Interviewer: The target is FliW, a flagellar assembly factor from Bacillaceae, and the sequence may be one domain of it.
Target sequence: MKIATKYHGMQELAESEVLLFEEGLPGFGGEKKWVILPLTEENTFYVLQSAETANLAFILTSPFLTHPDYEFKLEEESVQAIGATQENITVFSIVSVKEPFKESTLNLQAPIVIDLKSRRGKQVILNDTNYEIRTPLFAKVESRGNDAC
The binder is an antibody Fv, a heavy chain (H:) paired with a light chain (L:).
Starting design: VH: DVQLQESGPSLVKPSQTLSLTCSVTGDPEDVLQLSWIRKFPGNRLEYMGYVDIFYVASYNPSLKSRISITRDTSKNQYYLDLNSVTTEDTATYYCANRTGDYWGQGTLVTVSA VL: DIVLTQSPATLSVTPGNSVSLSCRASQSVRKNLHWYQQKSHESPRLLIKFASTLESGIPSRFSGSGSGTDFTLSINSVETEDFGMYFCQQHSIFRTTFGGGTKLEIK

Predicted starting complex, target first:
Amino acid sequence: MKIATKYHGMQELAESEVLLFEEGLPGFGGEKKWVILPLTEENTFYVLQSAETANLAFILTSPFLTHPDYEFKLEEESVQAIGATQENITVFSIVSVKEPFKESTLNLQAPIVIDLKSRRGKQVILNDTNYEIRTPLFAKVESRGNDAC
Amino acid sequence: DVQLQESGPSLVKPSQTLSLTCSVTGDPEDVLQLSWIRKFPGNRLEYMGYVDIFYVASYNPSLKSRISITRDTSKNQYYLDLNSVTTEDTATYYCANRTGDYWGQGTLVTVSA
Amino acid sequence: DIVLTQSPATLSVTPGNSVSLSCRASQSVRKNLHWYQQKSHESPRLLIKFASTLESGIPSRFSGSGSGTDFTLSINSVETEDFGMYFCQQHSIFRTTFGGGTKLEIK
């Protein structure tokens, strides 16, 4: 199938690459078909691209790269919504890109959860955790100030 | 049908990096996440971590500063690197898909001076 | 981390008799608890997934039960090929942990 994308132009993709978000994303409930495309050569950043709306895309990264202790429990409703057995789940965080890039943040409160076997996904809101929507992407980077090394 | 095969050195000196390869033959769609597990003398199993088809990796916190699990899609291979090994890292190392229905035969790695 | 405690550590049984193996989780894992068999010089073999679902190709004399924190693997009429180690495993999105194992041996 051919889709128009925000960062990759026209892409010709197999139907097996399409992910179904049965409930869409928060604020985009009508957008049910999505694909994941690599953004960088190091496989560090990806794009969650709407299969139907070219300008609708989100930048993804692994939360484990900067927050190796990241974890949460997936509620039974979410497990059933993505057809998950918790056997083949991957997790991404949406990145808010800043200038300069090292000030970028990731949303640890609302991860993107995908069952790789069923090819279904959901953005899950973590209400019972201390994770935040704007977590520094570079967790070991100190606050910007006049303090030199 | 999928087969997994571990390969690498059977003897590693303390302070070196242990590097193992898991070769996958058969349908790659049957291995969506690849895990490394080790069995210590005395039959204790430890889950080390996994990497998935999007290169997302998650590690046992007890190993997080020393471990790297990666993949090469073109070779259908997965890799374990464990840095700064000690004699406590002597174990049989397995690769397995995350769901546990495919396992390699295991490879014994001895860490000794 | 979730700690899985298996008991007994060793279980001696005469072939033909039935046994039950226990696995207790330090916190609820709901039904995300799996059972493996490992014989000498072999790789682990998945028996039961999600507490009670028998894996394809596993004899029906194996069964699993439980949810939350307390789980049981049952073997009806133990056969000689059943002797070996048995491990429970919890499998979450982020972490997998194993129990310490139960050795099933001939009485």
């Amino acid at each position: 199938m051919k889709i128009a994308t925000k960062y990759h132009g026209m892409q010709e993709l197999a139907e097996s690459e399409v992910l179904l978000f049965e409930e869409g994303l928060p604020g985009f409930g009508g957008e049910k078909k999505w694909v994941i495309l690599p953004l960088t050569e190091e496989n560090t950043f990806y794009v969650l691209q709407s299969a139907e709306t070219a300008n609708l895309a989100f930048i993804l990264t692994s939360p484990f790269l900067t927050h190796p202790d990241y974890e949460f429990k997936l509620e039974e409703e979410s497990v059933q919504a993505i057809g998950a057995t918790q056997e083949n789940i991957t997790v991404f965080s949406i990145v808010s890109v800043k200038e300069p890039f090292k000030e970028s943040t990731l949303n640890l409160q609302a991860p993107i959860v995908i069952d790789l076997k069923s090819r279904r996904g959901k953005q899950v809101i973590l209400n019972d955790t201390n994770y935040e929507i704007r977590t520094p992407l570079f967790a070991k980077v100190e606050s910007r100030g006049n303090d030199a090394c | 049908d999928v087969q997994l095969q571990e390969s690498g050195p059977s003897l590693v000196k303390p302070s070196q990096t242990l590097s193992l390869t898991c070769s996958v033959t058969g349908d790659p769609e049957d291995v969506l996440q690849l895990s490394w597990i080790r069995k210590f003398p005395g039959n204790r199993l430890e889950y080390m971590g996994y990497v998935d088809i999007f290169y997302v990796a998650s590690y046992n916190p007890s190993l997080k500063s020393r471990i790297s699990i990666t993949r090469d899609t073109s070779k259908n291979q997965y890799y374990l690197d464990l840095n700064s090994v000690t004699t406590e890292d002597t174990a049989t190392y397995y690769c397995a898909n995350r769901t546990g229905d495919y396992w390699g035969q295991g490879t014994l790695v001895t860490v000794s001076a | 981390d979730i700690v899985l405690t298996q008991s007994p550590a060793t279980l001696s049984v005469t072939p033909g008799n039935s046994v039950s193996l226990s696995c207790r989780a330090s916190q609820s894992v709901r039904k995300n608890l799996h059972w493996y068999q490992q014989k000498s010089h072999e790789s682990p073999r998945l028996l039961i997934k999600f507490a009670s679902t028998l894996e394809s190709g596993i004899p029906s004399r194996f069964s699993g039960s439980g949810s939350g924190t307390d789980f049981t693997l049952s073997i009806n009429s133990v056969e000689t090929e059943d002797f070996g180690m048995y491990f429970c495993q919890q499998h979450s999105i982020f972490r997998t942990t194993f129990g310490g194992g139960t050795k099933l041996e001939i009485k």
Numbering runs sequentially along each chain. What does the site look like?

Designer: It is a mixed surface. Target I36, Y46, F92 and L116 form a greasy patch, while E71, E76 and E87 supply negative charge around it, with K117 as a positive spot. In the starting design, H:F54 in CDR-H2 covers the greasy patch, H:Q33 reaches the backbone of target I89, and L:R95 in CDR-L3 forms a salt bridge with target E71. Structures and binding effects alike are computed by a model; nothing here is measured.

Interviewer: The first step is L:N32Y, in CDR-L1. Is complex formation with the target favoured or disfavoured?

Designer: It is predicted to be favoured, so L:Y32 joins the working design. L:N32 only grazes target Q86. L:Y32 lies against Q86 and E76 and hydrogen-bonds to E76. A likely reason is size plus polarity: the larger side chain covers more surface and still offers a polar group to an acidic neighbour. L:K49 also gains a salt bridge with target E87.

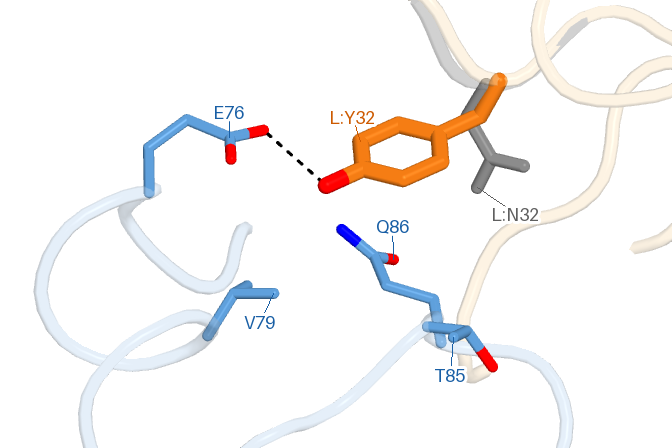
L:N32Y, with the old side chain in gray, the new one in orange and target residues E76, V79, T85 and Q86 in blue. Each close-up shows one of several predicted models, with close polar atoms joined by dashes; only those that persist from model to model count as bonds in the text.

Interviewer: Next is H:F54Y, in the middle of CDR-H2. What does it do to the interaction?

Designer: It tightens it, by prediction, and the working design takes it on. H:F54 already covers target I36, Y46, F92 and L116, and its backbone hydrogen-bonds to Y46. H:Y54 keeps all of that and adds contact with target T90. Tyrosine keeps the aromatic ring and adds a hydroxyl, which probably suits a greasy patch with a polar residue at its side.

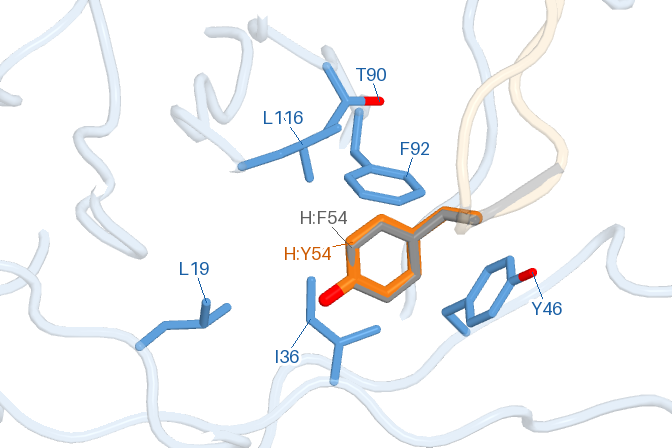
H:F54Y beside target residues L19, I36, Y46, T90, F92 and L116.

Interviewer: Now L:T96R, in CDR-L3, where the threonine has no steady contact. Does it push affinity up or down?

Designer: Neither direction, according to the prediction, so the working design stays as it is. The L:R96 side chain hydrogen-bonds to the backbone of target Q86, but the hydrogen bond from the L:H91 backbone to Q86 disappears. One polar contact seems to replace another.

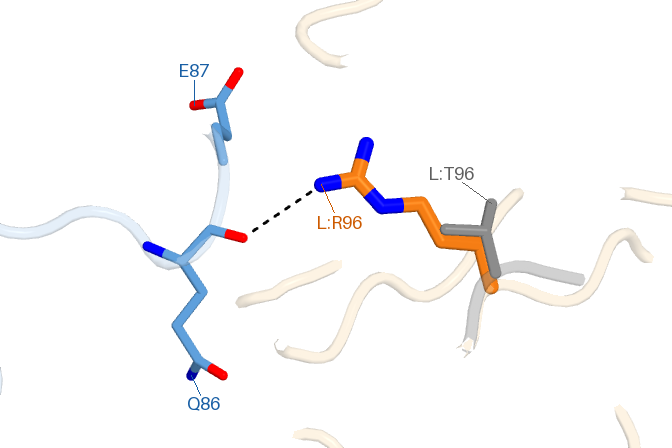
L:T96R beside target residues Q86 and E87.

Interviewer: L:S92T is a small mutation in the same loop. Stronger or weaker binding?

Designer: Neither; the two are predicted to be about equal, and the mutation is not kept. Serine and threonine both touch target Q86 only lightly. L:H91 now rests against Q86, while H:Q33 loses its contact with target L116. The side chains are similar in size and polarity, so a small effect is plausible.

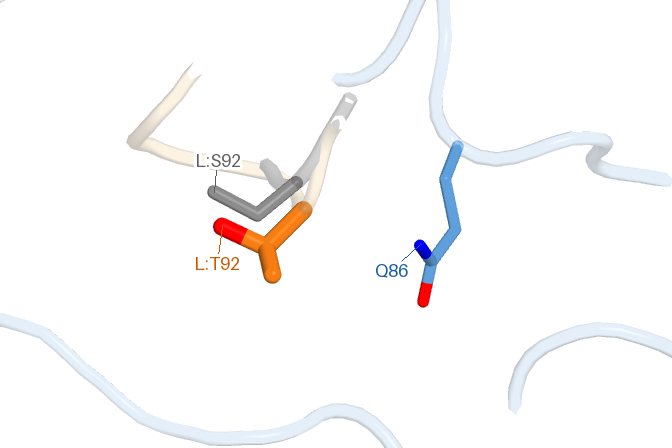
L:S92T beside target residue Q86.

Interviewer: This step combines four mutations: H:Y55L, H:A57T, L:Y32T and L:I93F. What happens to complex formation?

Designer: It is predicted to be strongly disfavoured, and all four are dropped. L:T32 loses the contacts with target E76. L:F93 leaves L74, Q86 and I89 for E71, F72 and K73. H:L55 still touches target N43, and H:T57 has no steady contact. Nearby, H:Y54 loses target Y46, and H:V56 loses S62 and F64. Losing tyrosine's size at L:32 may contribute, but the step can't divide the blame.

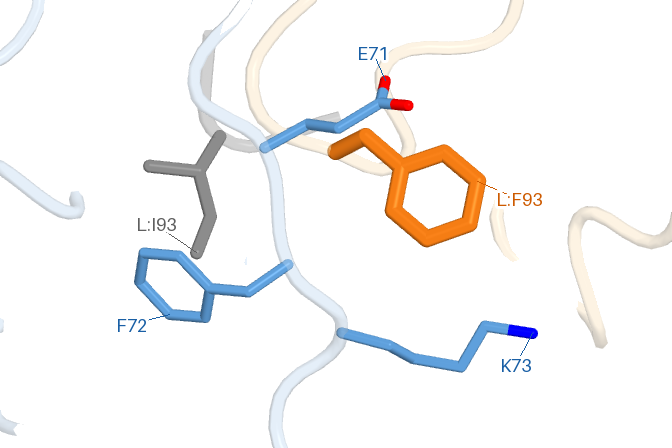
L:I93F, with the old binder laid onto the new pose, beside target residues E71, F72 and K73.

Interviewer: Another four together: H:Y54L, H:A57V, L:Y32Q and L:I93E. How does the interaction respond?

Designer: It loosens by a large margin in the prediction, and the working design is unchanged. The whole binder shifts on the target. H:L54 meets only I114 and L116, losing the rest of the greasy patch. L:Q32 bonds to target Q86 but no longer to E76. L:E93 sits against target E71, where two negative charges probably repel. H:V57 makes only slight contact with Y46. H:R98 gains bonds to the backbones of E87 and I89, while H:Q33 loses its contacts. No single mutation can be singled out.

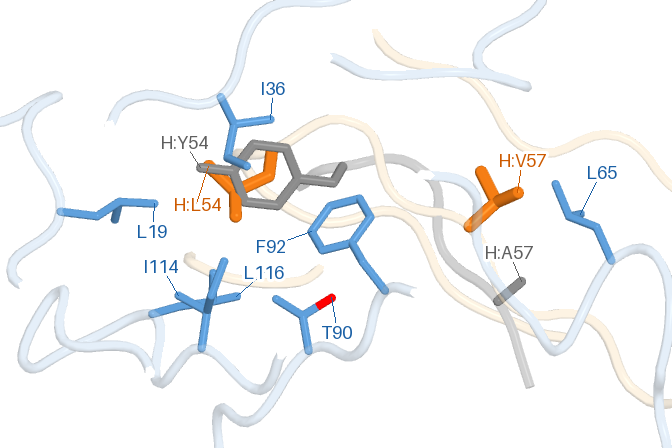
H:Y54L and H:A57V beside target residues L19, I36, L65, T90, F92, I114 and L116.

Interviewer: H:T99D puts an acid into CDR-H3. Is affinity pushed up or down?

Designer: Neither way, as far as the prediction shows, so H:T99 stays. Threonine rests against target E87. Aspartate forms a salt bridge with K117 and a hydrogen bond with N88, but it also sits close to the negative E87. Attraction and repulsion may roughly cancel.

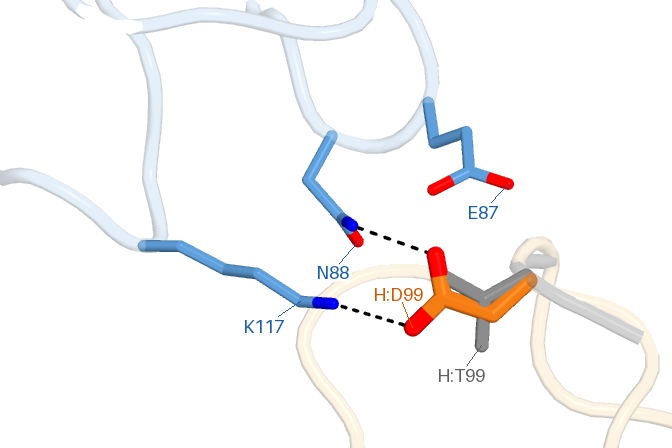
H:T99D beside target residues E87, N88 and K117.

Interviewer: Back to the middle of CDR-H2 with H:Y54M, alone this time. Stronger or weaker?

Designer: Weaker, and by a lot, in the model's prediction; H:Y54 stays. Methionine still touches target I36, Y46 and F92, and the backbone bond to Y46 survives. Contacts with T90 and L116 go. Methionine is greasy but has no aromatic ring, which is the likeliest shortfall.

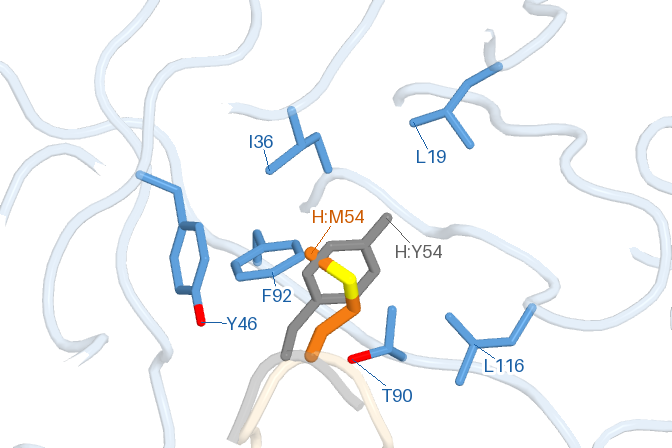
H:Y54M beside target residues L19, I36, Y46, T90, F92 and L116.

Interviewer: Four more at once: H:Y54F, H:Y55H, H:T99S and L:Y32N. Is complex formation favoured?

Designer: It is predicted to be disfavoured, and none is carried forward. Two of these restore starting residues: H:F54 gives up target T90, and L:N32 gives up E76. H:H55 still touches N43, and H:S99 still touches E87. The result fits the earlier gains from tyrosine at H:54 and L:32, though the four changes can't be separated here.

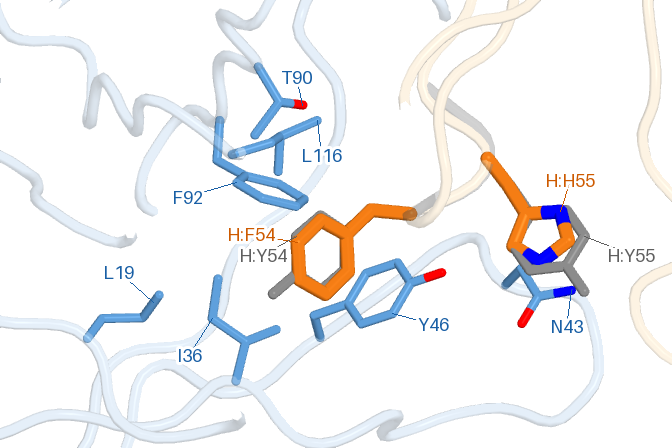
H:Y54F and H:Y55H beside target residues L19, I36, N43, Y46, T90, F92 and L116.

Interviewer: L:Y32S tests that CDR-L1 position by itself. What does it do to the interaction?

Designer: It loosens it, by prediction, so L:Y32 remains. Serine only brushes target Q86, and both the hydrogen bond and the packing at E76 are gone. L:R30 also loses its bond to the L74 backbone. Serine is polar but small, so it probably can't replace tyrosine's reach.

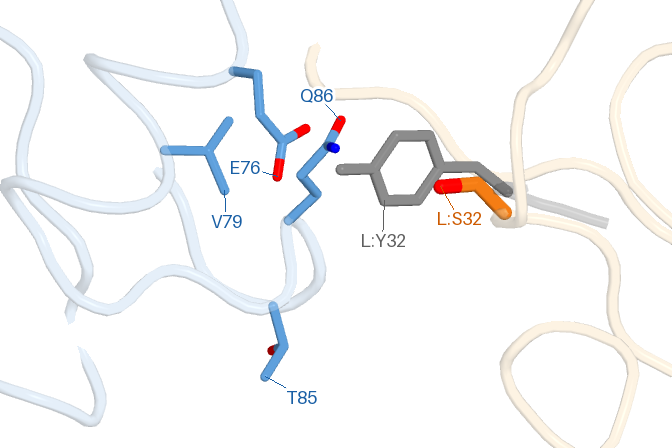
L:Y32S beside target residues E76, V79, T85 and Q86.

Interviewer: H:R98K swaps one positive residue for another in CDR-H3. Affinity up or down?

Designer: Neither, it seems from the prediction, and H:R98 stays. Both side chains have only slight contact with target E87. With the charge unchanged, little difference is expected. H:Y54 does lose its contact with T90 in this model, without a visible penalty.

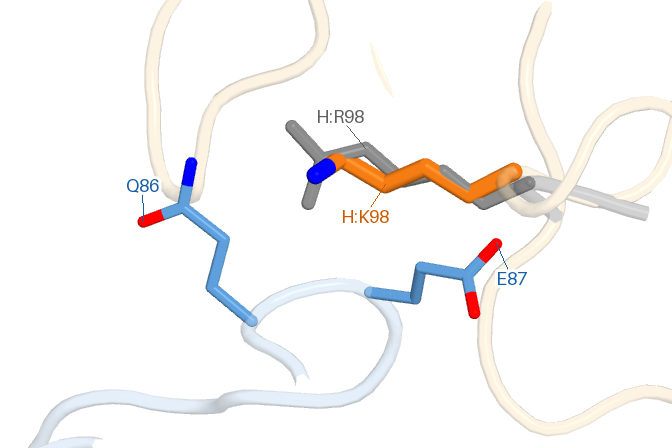
H:R98K beside target residues Q86 and E87.

Interviewer: H:Y54V, then. Is the variant's binding stronger or weaker?

Designer: Much weaker, as predicted, and H:Y54 is kept. Valine still meets target T90, F92 and L116, and its backbone still bonds to Y46, but the side-chain contacts with I36 and Y46 vanish. A small side chain with no ring probably leaves the patch underfilled. The backbone bond alone evidently doesn't rescue it.

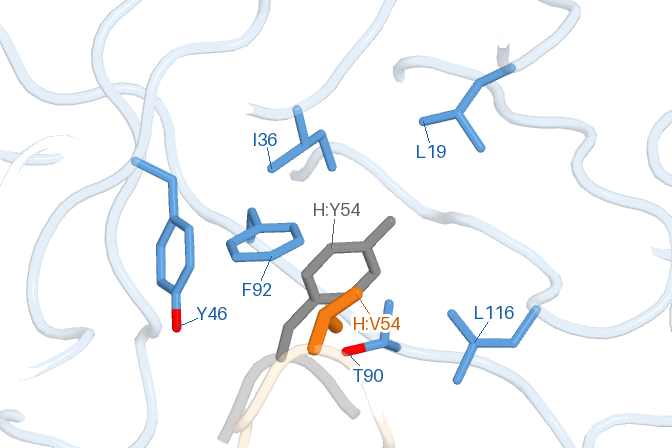
H:Y54V beside target residues L19, I36, Y46, T90, F92 and L116.

Interviewer: Four across both chains: H:Q33L, H:T99A, L:R30S and L:H91K. What becomes of complex formation?

Designer: It is predicted to be unaffected, and the working design stands. H:L33 keeps target N88 and L116 but loses the bond to the I89 backbone. H:A99 has only slight contact with E87. L:S30 gives up bonds to L74, E76 and Q86. L:K91 gains a salt bridge with E87, while L:K49 loses its own. Gains and losses may offset each other, but the set doesn't show how.

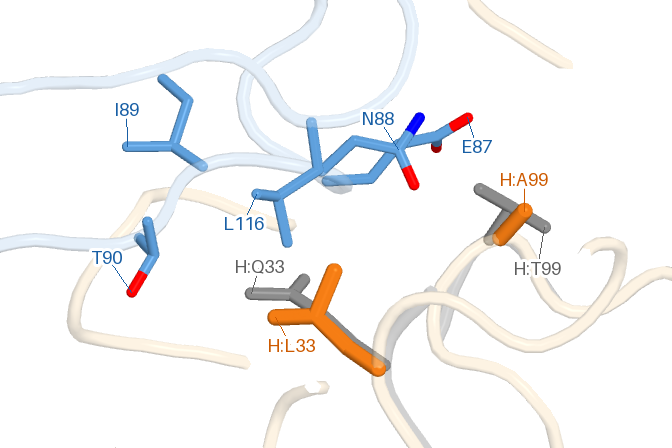
H:Q33L and H:T99A beside target residues E87, N88, I89, T90 and L116.

Interviewer: L:I93R puts a positive charge into CDR-L3. Does the interaction tighten or loosen?

Designer: Nothing notable; the interaction is predicted to hold, and L:I93 stays. Isoleucine touches target L74, Q86 and I89. Arginine moves to E71 but comes close to the positive K73. Attraction to one and repulsion from the other may balance.

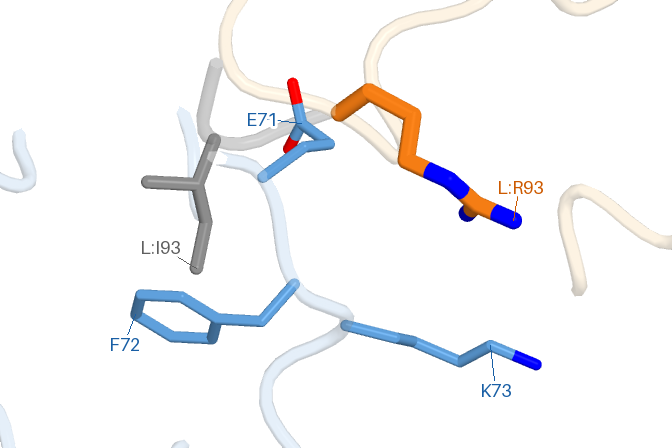
L:I93R, with the old binder laid onto the new pose, beside target residues E71, F72 and K73.

Interviewer: And L:S92A, which removes a hydroxyl. Up or down?

Designer: Neither, by prediction; the serine stays. Alanine makes the same light contact with target Q86 and a little with K73. The hydroxyl had no hydrogen bond to the target, so there is little to lose.

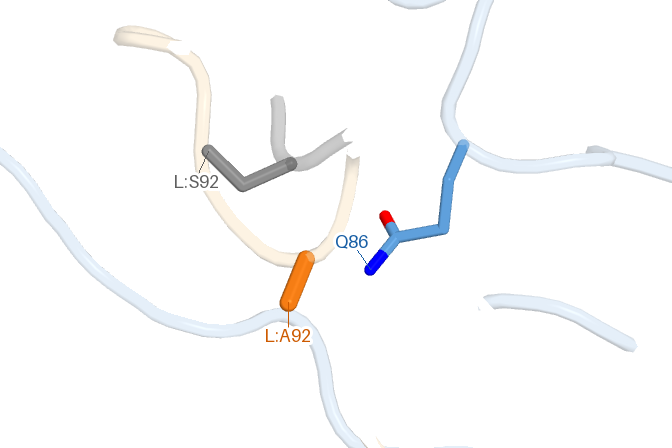
L:S92A beside target residue Q86.

Interviewer: This step joins H:S58R, H:R98G, H:T99D and L:R95H. Stronger or weaker?

Designer: Stronger, the model predicts, and all four enter the working design. H:S58 only skims target F64; H:R58 covers it, bonds to the Y70 backbone and forms a salt bridge with E71. H:D99 again pairs with K117 and N88, near E87. L:H95 trades a salt bridge with E71 for a hydrogen bond and packing. H:G98 has slight contacts only. H:Q33 loses its contacts, yet the total still improves. Arginine's charge and length probably help beside E71, but its share isn't isolated.

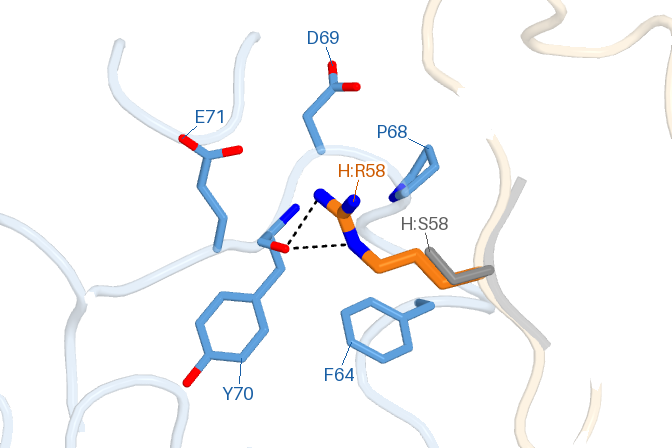
H:S58R beside target residues F64, P68, D69, Y70 and E71.

Interviewer: So where does the working design end up?

Designer: This is the overall best, predicted to bind far better than the start. It carries L:N32Y, H:F54Y, H:S58R, H:R98G, H:T99D and L:R95H.
Final design: VH: DVQLQESGPSLVKPSQTLSLTCSVTGDPEDVLQLSWIRKFPGNRLEYMGYVDIYYVARYNPSLKSRISITRDTSKNQYYLDLNSVTTEDTATYYCANGDGDYWGQGTLVTVSA VL: DIVLTQSPATLSVTPGNSVSLSCRASQSVRKYLHWYQQKSHESPRLLIKFASTLESGIPSRFSGSGSGTDFTLSINSVETEDFGMYFCQQHSIFHTTFGGGTKLEIK

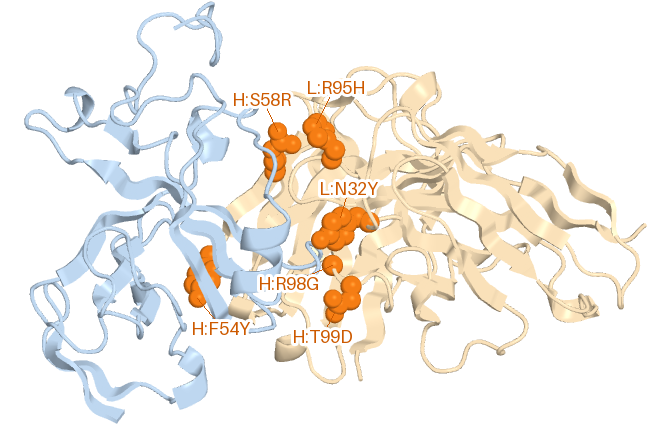
The whole final complex, with the target in pale blue, the binder in pale orange and the side chains that differ from the start as orange spheres.

Interviewer: What does this target want from a binder?

Designer: The predictions favor an aromatic residue at H:54, over target I36, Y46, F92 and L116. Tyrosine does better than phenylalanine; methionine and valine each cost a lot, and leucine appears only in a failed combination. At L:32 they favor tyrosine, large and polar enough to reach E76 and Q86. Asparagine and serine do worse there, and threonine and glutamine appear only in losing sets.

Near E71, a positive residue at H:58 looks promising, though it is tested only in company. At H:99, aspartate is tolerated alone and present in the best design, but its benefit is unproven. L:92 and L:96 look permissive in the changes tried, as does H:98 for lysine. L:93 accepts arginine; glutamate there, facing E71, is a reasonable thing to avoid, though its cost isn't isolated. Above all, avoid shrinking H:54 or L:32, and don't count on a surviving backbone bond to make up for a lost ring.